# Designing a minibinder against a HigA antidote protein

The target was a bacterial addiction module antidote protein of the HigA family, the antitoxin partner in a toxin–antitoxin pair. Its site was a mostly helical surface, with hydrophobic patches bordered by charged side chains and loops.

Target sequence: MTHTHPGGTIKDACLDELGLNVTDGAKVLGVTRNTLSRIVNGHSGISADMAIRLEKAGWSNADMWLRLQAAYDLAQARLHEDEIHVERYELA

Starting binder, 72 residues: MKKKKKKRKRFKARLFSYILENLYEIFEEKMEIFEKKAKKGGGSPEDAIYDLFTLFYQFYAILKDFFKWLKQ

The two are predicted to dock like this:
């Protein structure tokens, strides 16, 4: 199953393809099932702490996961950027 | 030994494939935003090119870090 958010990549590549359910993955990563569930369902982003846990598990490296999450977050924000109202700060 | 090495190679390839799919979906969303701006008559071609270049640089950085891990 393909997901548009980085947590979906964790589920598809690191859990499903390895035959791990969320409970198993949480044990591997040293987090609660609820914590991992929120990430793989897209309710929470990949934190720096989680990125390091993924790296330690042997699933790519922390820098890759953080960059992917940042790219996704910015892309999502850009979908509604015309609703974000900020005026340029003028220096004299 | 060969089975373990083959399993790891397959895992790496599958992860790469899912990362590429994630990047492709981000690209598709960016194209939708660009198309929307073009329909409104807004946005300069120079800005659109800069935005696209910035996006590809982000993808390069992601893939560079991933390939660094692959070489381990």
């Amino acid at each position: 199953m393909t997901h548009t958010h980085p947590g979906g990549t964790i589920k598809d590549a690191c859990l499903d393809e390895l035959g791990l359910n969320v409970t198993d993955g949480a044990k591997v990563l040293g987090v609660t099932r609820n914590t991992l569930s929120r990430i793989v369902n897209g309710h929470s982003g990949i934190s720096a702490d989680m990125a390091i846990r993924l790296e330690k598990a042997g699933w790519s490296n922390a820098d890759m996961w953080l960059r992917l999450q940042a790219a996704y977050d910015l892309a999502q924000a850009r979908l509604h950027e015309d609703e974000i109202h900020v005026e340029r700060y003028e220096l004299a | 030994m060969k089975k373990k090495k083959k399993k790891r190679k397959r895992f790496k390839a599958r992860l790469f494939s899912y990362i590429l799919e994630n990047l492709y979906e981000i690209f598709e969303e960016k194209m939708e935003i660009f198309e929307k701006k073009a329909k409104k008559g807004g946005g300069s071609p120079e800005d659109a090119i800069y935005d696209l270049f910035t996006l590809f640089y982000q993808f390069y950085a992601i893939l560079k870090d991933f390939f660094k891990w692959l070489k381990q």

The binder's first helix ran from a patch formed by target C14, L18 and W59, past L68, A71 and Y72, to R78 and L79. Its second helix lay against the target stretch from G58 to L68.

All structures and binding effects described here came from computation, not from measurement. Each round modified the parent, the best design so far, and changes were carried forward only when they improved on it. Changes always refer to binder residues.

## Round 1

With F11→Y/Y18→N, predicted binding dropped. In the parent's first helix, F11 rested on target C14, L18 and W59, while Y18 lay over target D12 and A13 and hydrogen-bonded to E17. The variant could not be placed reliably on the target. A hydroxyl in a hydrophobic patch or the loss of the ring at position 18 could have been responsible.

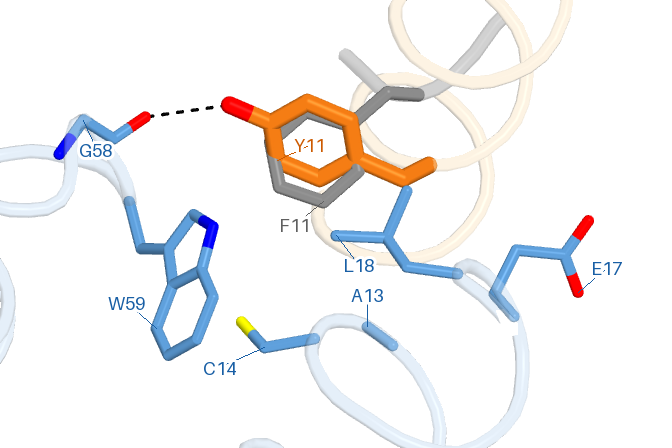
F11→Y near target C14, L18 and W59, with the old side chain gray, the new one orange and target residues blue. Only one of the repeated predictions is pictured each time, with dashes for its possible hydrogen bonds; the text follows the consensus of the predictions, so the two can differ.

## Round 2

The mutant I26→A/A61→P was classified as strongly affinity-reducing in the prediction. Binder I26 had contacted target A71 and Y72, and binder A61 had met target R67. No dependable complex emerged. Alanine probably gave up packing and proline may have distorted the second helix, but their effects were not separated.

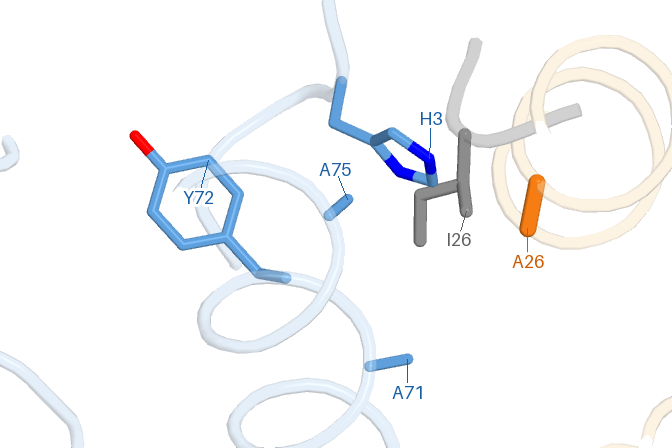
I26→A beside target A71, Y72 and A75.

## Round 3

Compared with the parent, F11→W/K37→N/A61→S produced much looser modelled binding. The changes enlarged the ring facing target C14, L18 and W59, removed the charge that paired with target E81, and added a hydroxyl near target R67. Crowding by tryptophan was plausible, though the binding geometry was too uncertain to show it.

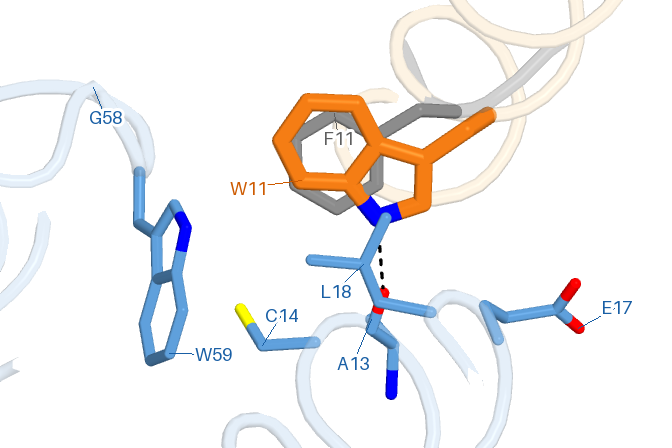
F11→W with target C14, L18 and W59.

## Round 4

There was reason to expect that Y18→T/E25→D/I62→T made binding far weaker. Binder Y18 had covered target D12, A13 and E17, binder E25 had touched target T4, and binder I62 had sat among target M64, R67 and L68. No reliable arrangement was found. Both threonines offered less nonpolar surface, and all three replacements tend to suit helices less well.

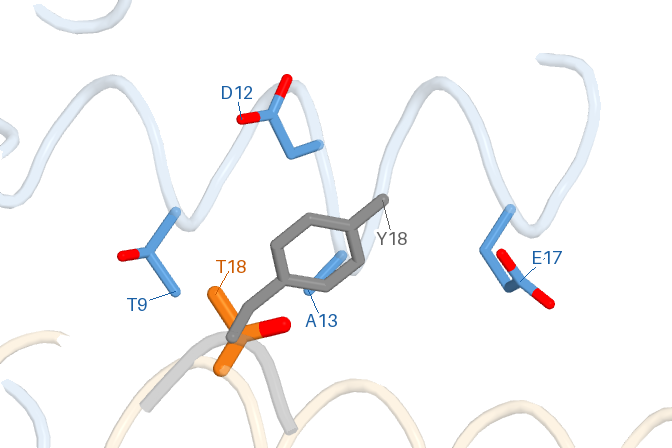
Y18→T beside target D12, A13 and E17.

## Round 5

Given E25→S, predicted binding stayed level, and the parent was kept. Serine touched target T4 just as glutamate had, suggesting that this contact needed neither a long side chain nor a negative charge.

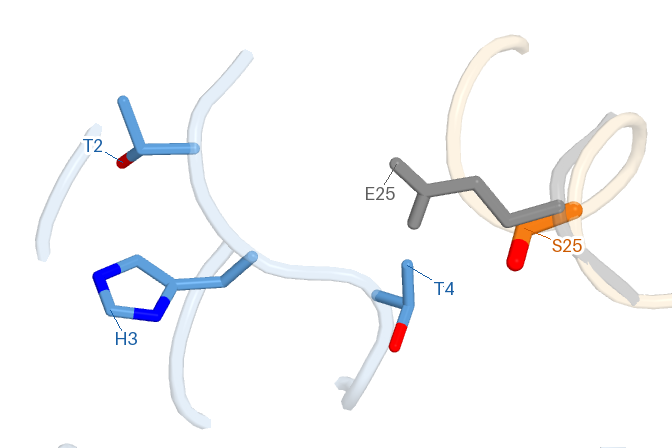
E25→S next to target T2, H3 and T4.

## Round 6

The computed classification for F11→L was strongly affinity-reducing. This change alone left the binder without a convincing placement. Leucine is hydrophobic too, so the patch at target C14, L18 and W59 seemed to need phenylalanine's size and flat shape as well.

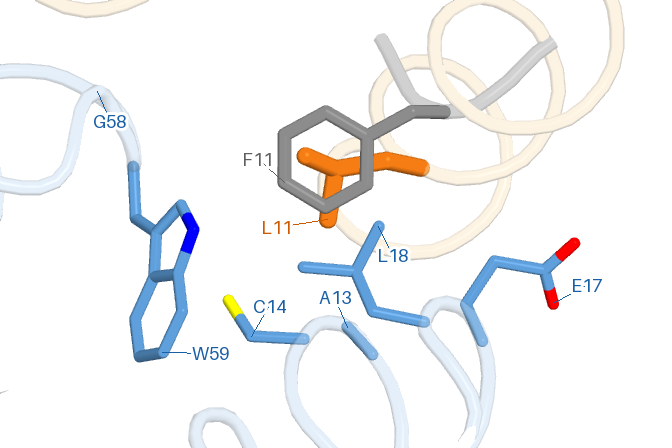
F11→L among target C14, L18 and W59.

## Round 7

D65→M produced far looser predicted binding than the parent. On the second helix, D65 had made a salt bridge to target R67 and a backbone hydrogen bond with N61, while lying against M64 and the like-charged D63. Methionine gave no trustworthy complex, perhaps because a long nonpolar side chain fitted poorly in these largely polar surroundings.

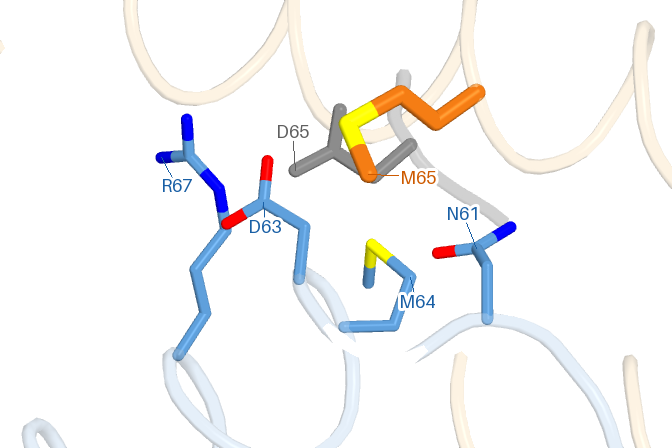
D65→M with target N61, D63, M64 and R67.

## Round 8

A61→I/F66→S was expected to weaken binding. Binder A61 had faced target R67, and binder F66 had rested on target M64. The new contacts could not be established. Isoleucine may have crowded the arginine, or serine may have left the methionine uncovered.

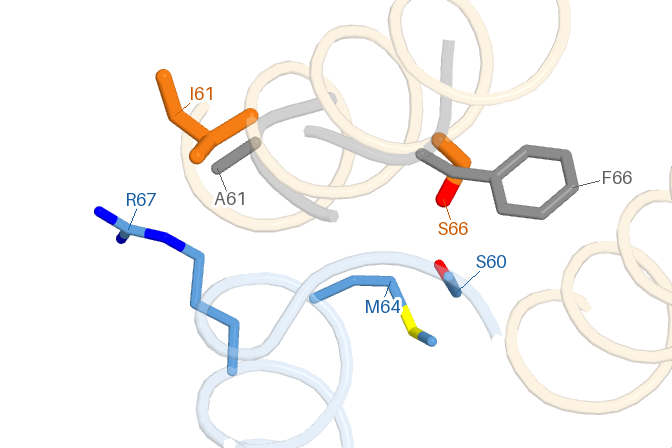
F66→S and A61→I near target S60, M64 and R67.

## Round 9

With N22→V, predicted binding rose, and the variant became the parent. Asparagine had touched target L68 and hydrogen-bonded to the backbone of H5. Valine gave up that bond but packed against target T4, H5 and L68, suggesting that a compact nonpolar group better filled the space between loop and helix.

Elsewhere, binder R10 gained a salt bridge to target E17, and binder F11 and I19 reached target A13 and L68, respectively. Binder Y18 lost its hydrogen bond to target E17.

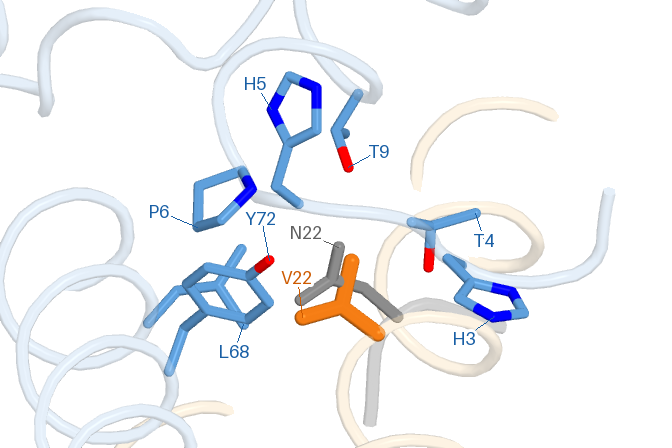
N22→V among target T4, H5, P6 and L68.

## Round 10

The mutant E29→Q/I33→V was predicted to be affinity-enhancing, and both changes were carried forward. Glutamine kept the contact with target L79, added A75 and hydrogen-bonded to Q76, a bond glutamate had made in the starting design but not in the parent. Valine retained isoleucine's contacts with target R78 and L79.

Binder E32 also reached target L79, and binder K30 no longer sat near the like-charged target R78. Better packing and less repulsion may both have helped, though neither change could be credited alone.

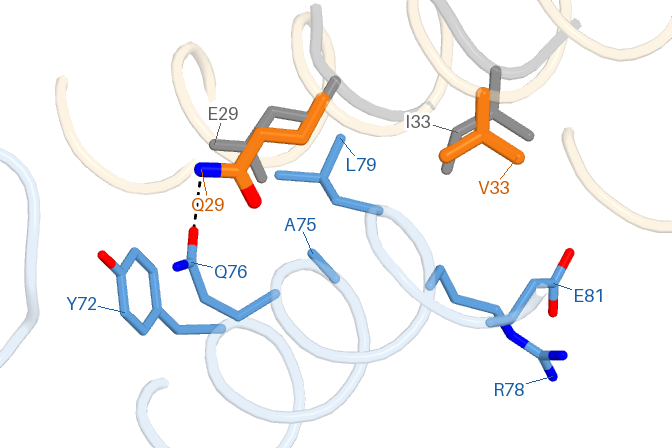
E29→Q and I33→V along target A75, Q76, R78 and L79.

## Round 11

Against the parent, Y18→P/Q29→Y/F66→W produced much looser computed binding, with no credible placement. Proline replaced a ring lying on target T9, D12 and A13 and probably disrupted the first helix. The larger side chains at position 29, near target A75 and Q76, and position 66, near target M64, may also have interfered.

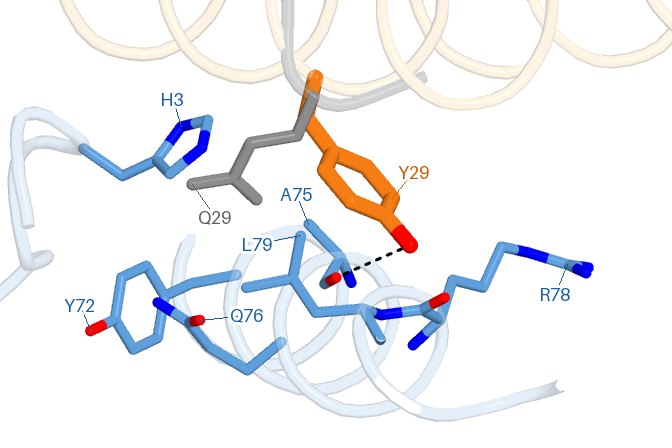
Q29→Y near target A75, Q76 and L79.

## Round 12

There was reason to expect far weaker binding from F11→L/L15→H/I26→V. The complex was poorly defined. F11→L had already been damaging alone and might have sufficed here. Histidine also brought polarity to the contact with target A13 and W65, while valine shortened the side chain facing target A71, Y72 and A75.

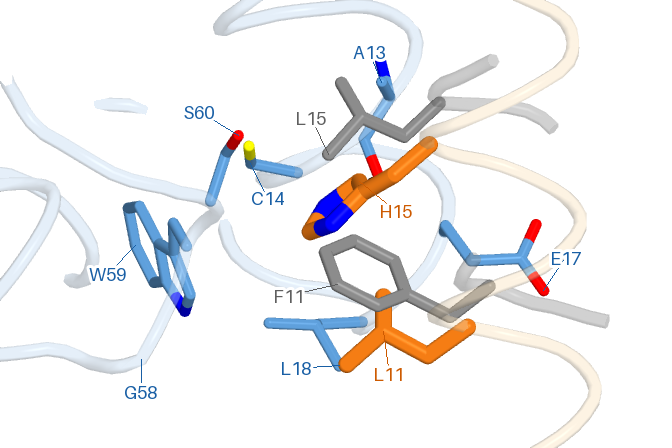
L15→H and F11→L with target A13, C14, L18 and W59.

## Round 13

Given R14→N/I26→L/K37→W, modelled binding dropped. Binder N14 still touched target E17 but lacked arginine's salt bridge, and W37 lost the bridge to target E81 without finding a lasting contact. Binder L26 kept target A71 and Y72 but not A75. Binder V22 also lost target H5 and P6, and binder Q29 lost target A75, so the cost may have been spread along the helix.

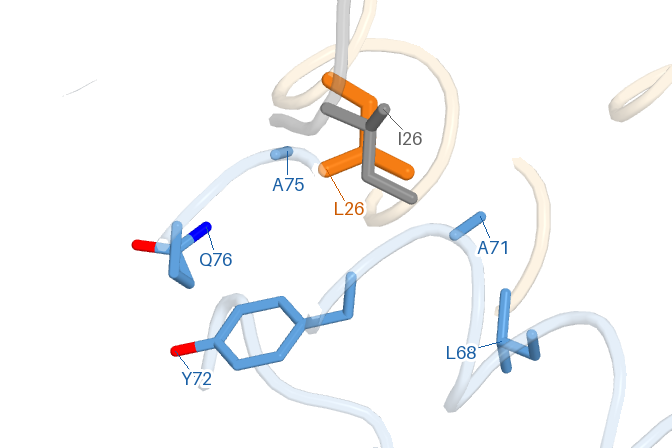
I26→L beside target A71, Y72 and A75.

## Round 14

The prediction classified Q29→T/K30→E/Q58→R as affinity-enhancing, and this variant became the parent. Threonine stayed against target A75 and L79 without the hydrogen bond to Q76. Binder E30 met target A75, whereas lysine had made no stable contact. Binder R58 only grazed target A71 and L74, much as glutamine had grazed A71. A negative charge in the vicinity of target R78 might have helped, but no salt bridge appeared and no change was tested alone.

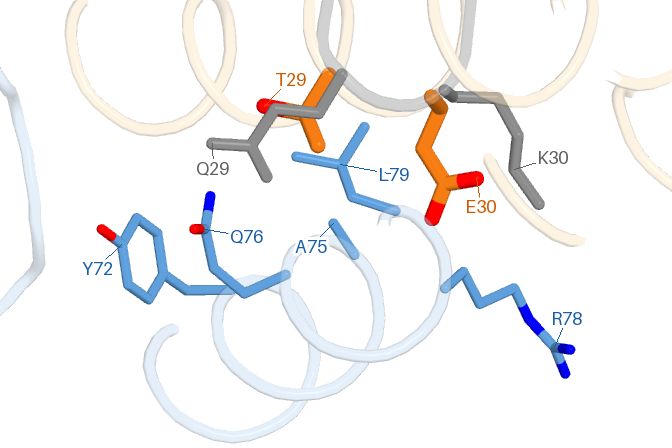
Q29→T and K30→E near target A75, Q76, R78 and L79.

## Round 15

K37→N produced predicted binding about equivalent to the parent's and was not kept. Lysine by now only brushed target E81, as did asparagine, so there was apparently little to lose.

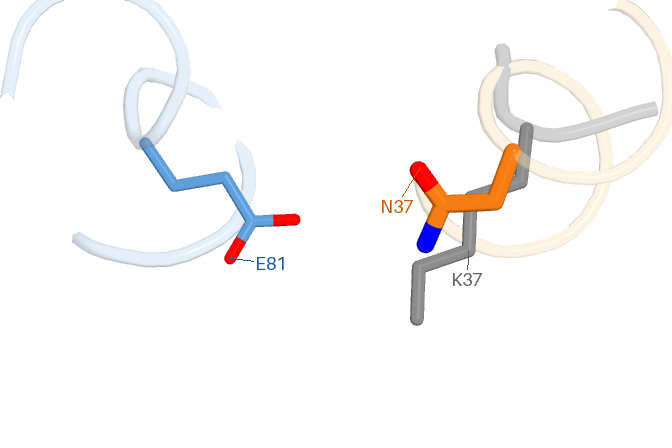
K37→N opposite target E81.

## Round 16

D65→S was expected to make binding neither stronger nor weaker, so aspartate stayed. Serine preserved the backbone hydrogen bond with target N61 and the packing against D63 and M64. It lost the salt bridge to target R67 but replaced the repulsion from D63 with a hydrogen bond, possibly an even trade. Together with the methionine result, this suggested that small size and polarity mattered more than charge.

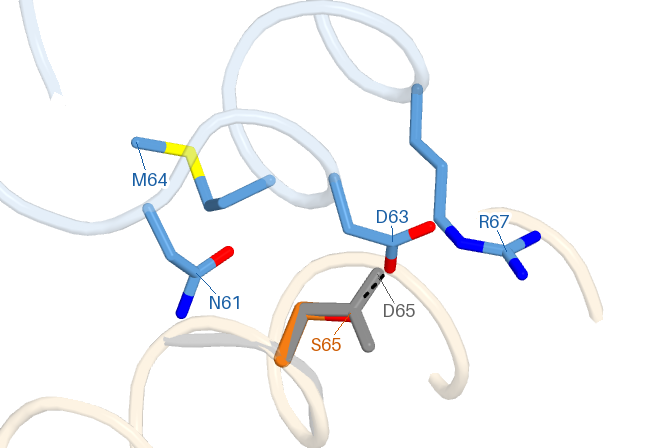
D65→S among target N61, D63, M64 and R67.

## Round 17

With L15→I, predicted binding dropped. Leucine had contacted target A13 and W65, whereas isoleucine contacted A13 and C14. New contacts from binder R10 and F11 to target E17, and from binder Y18 to target T9, did not compensate. Branching closer to the backbone probably cost useful packing against the tryptophan.

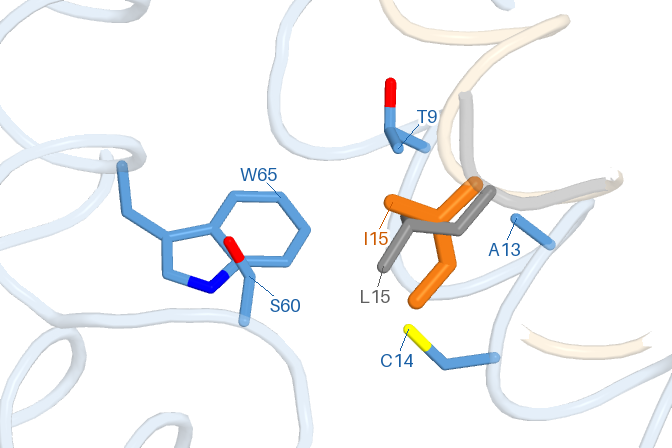
L15→I with target A13, C14 and W65.

## Round 18

The mutant F66→L was computed to be affinity-reducing. Phenylalanine had only skimmed target S60, N61 and M64, while leucine settled against M64. Binder I19 also gained target T9 and L68, and binder W69 hydrogen-bonded to the backbone of target G58. These contacts did not explain the decline.

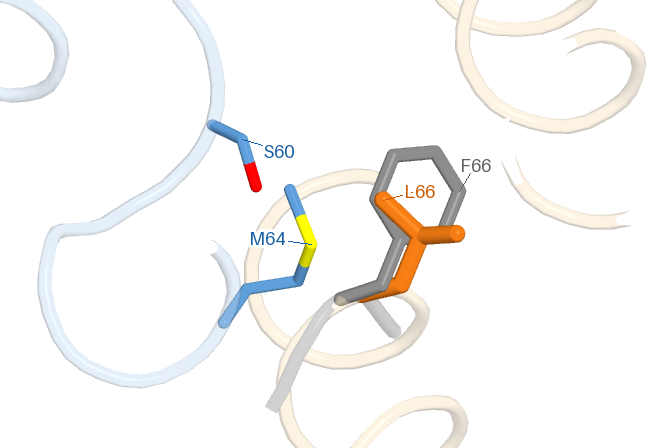
F66→L beside target S60 and M64.

## Round 19

Compared with the parent, I26→D/E32→R/F66→Y produced far looser predicted binding, and no reliable bound structure. Aspartate put a charge where isoleucine had covered target A71 and Y72, a likely penalty. The charge reversal beside target L79 and the added hydroxyl near target M64 could also have contributed.

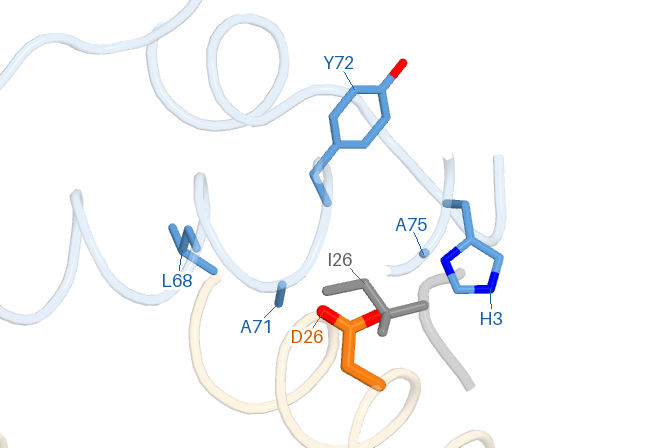
I26→D near target A71, Y72 and A75.

## The final design

The best design came from round 14 and carried N22→V/E29→T/K30→E/I33→V/Q58→R relative to the start. It was predicted to bind far better than the starting binder, with a confidently modelled interface.

Final sequence: MKKKKKKRKRFKARLFSYILEVLYEIFETEMEVFEKKAKKGGGSPEDAIYDLFTLFYRFYAILKDFFKWLKQ

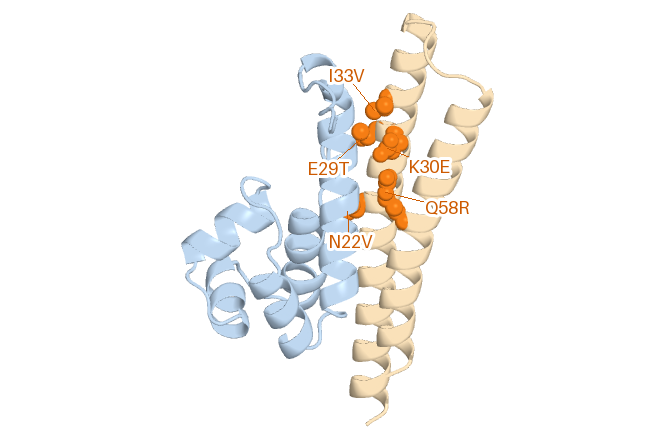
The whole final complex, with the target pale blue, the binder pale orange and side chains that differ from the start as orange spheres.

## What this target wants from a binder

The predictions favored closely fitted hydrophobic side chains along the first helix. The clearest cases were phenylalanine at binder position 11 against target C14, L18 and W59, leucine at 15 against target W65, and valine at 22 between the target's N-terminal loop and L68. Binder Y18, I26 and I62 also appeared worth keeping, though they were changed only in combinations. The same held for binder R14, which paired with target E17. Binder I19 and W69 contributed packing but were never varied.

Near target A75, R78 and L79, the favored combination was binder T29, E30 and V33, with R58 nearby on the second helix. That helix did best with a small polar residue at 65, either aspartate or serine, and phenylalanine at 66. Positions 25 and 37 tolerated shorter, uncharged polar residues.

The predictions disfavored leucine at 11 or 66, isoleucine at 15 and methionine at 65, so hydrophobicity alone was a poor guide. Less directly, they argued against proline within either helix and against small or polar replacements at the hydrophobic contacts.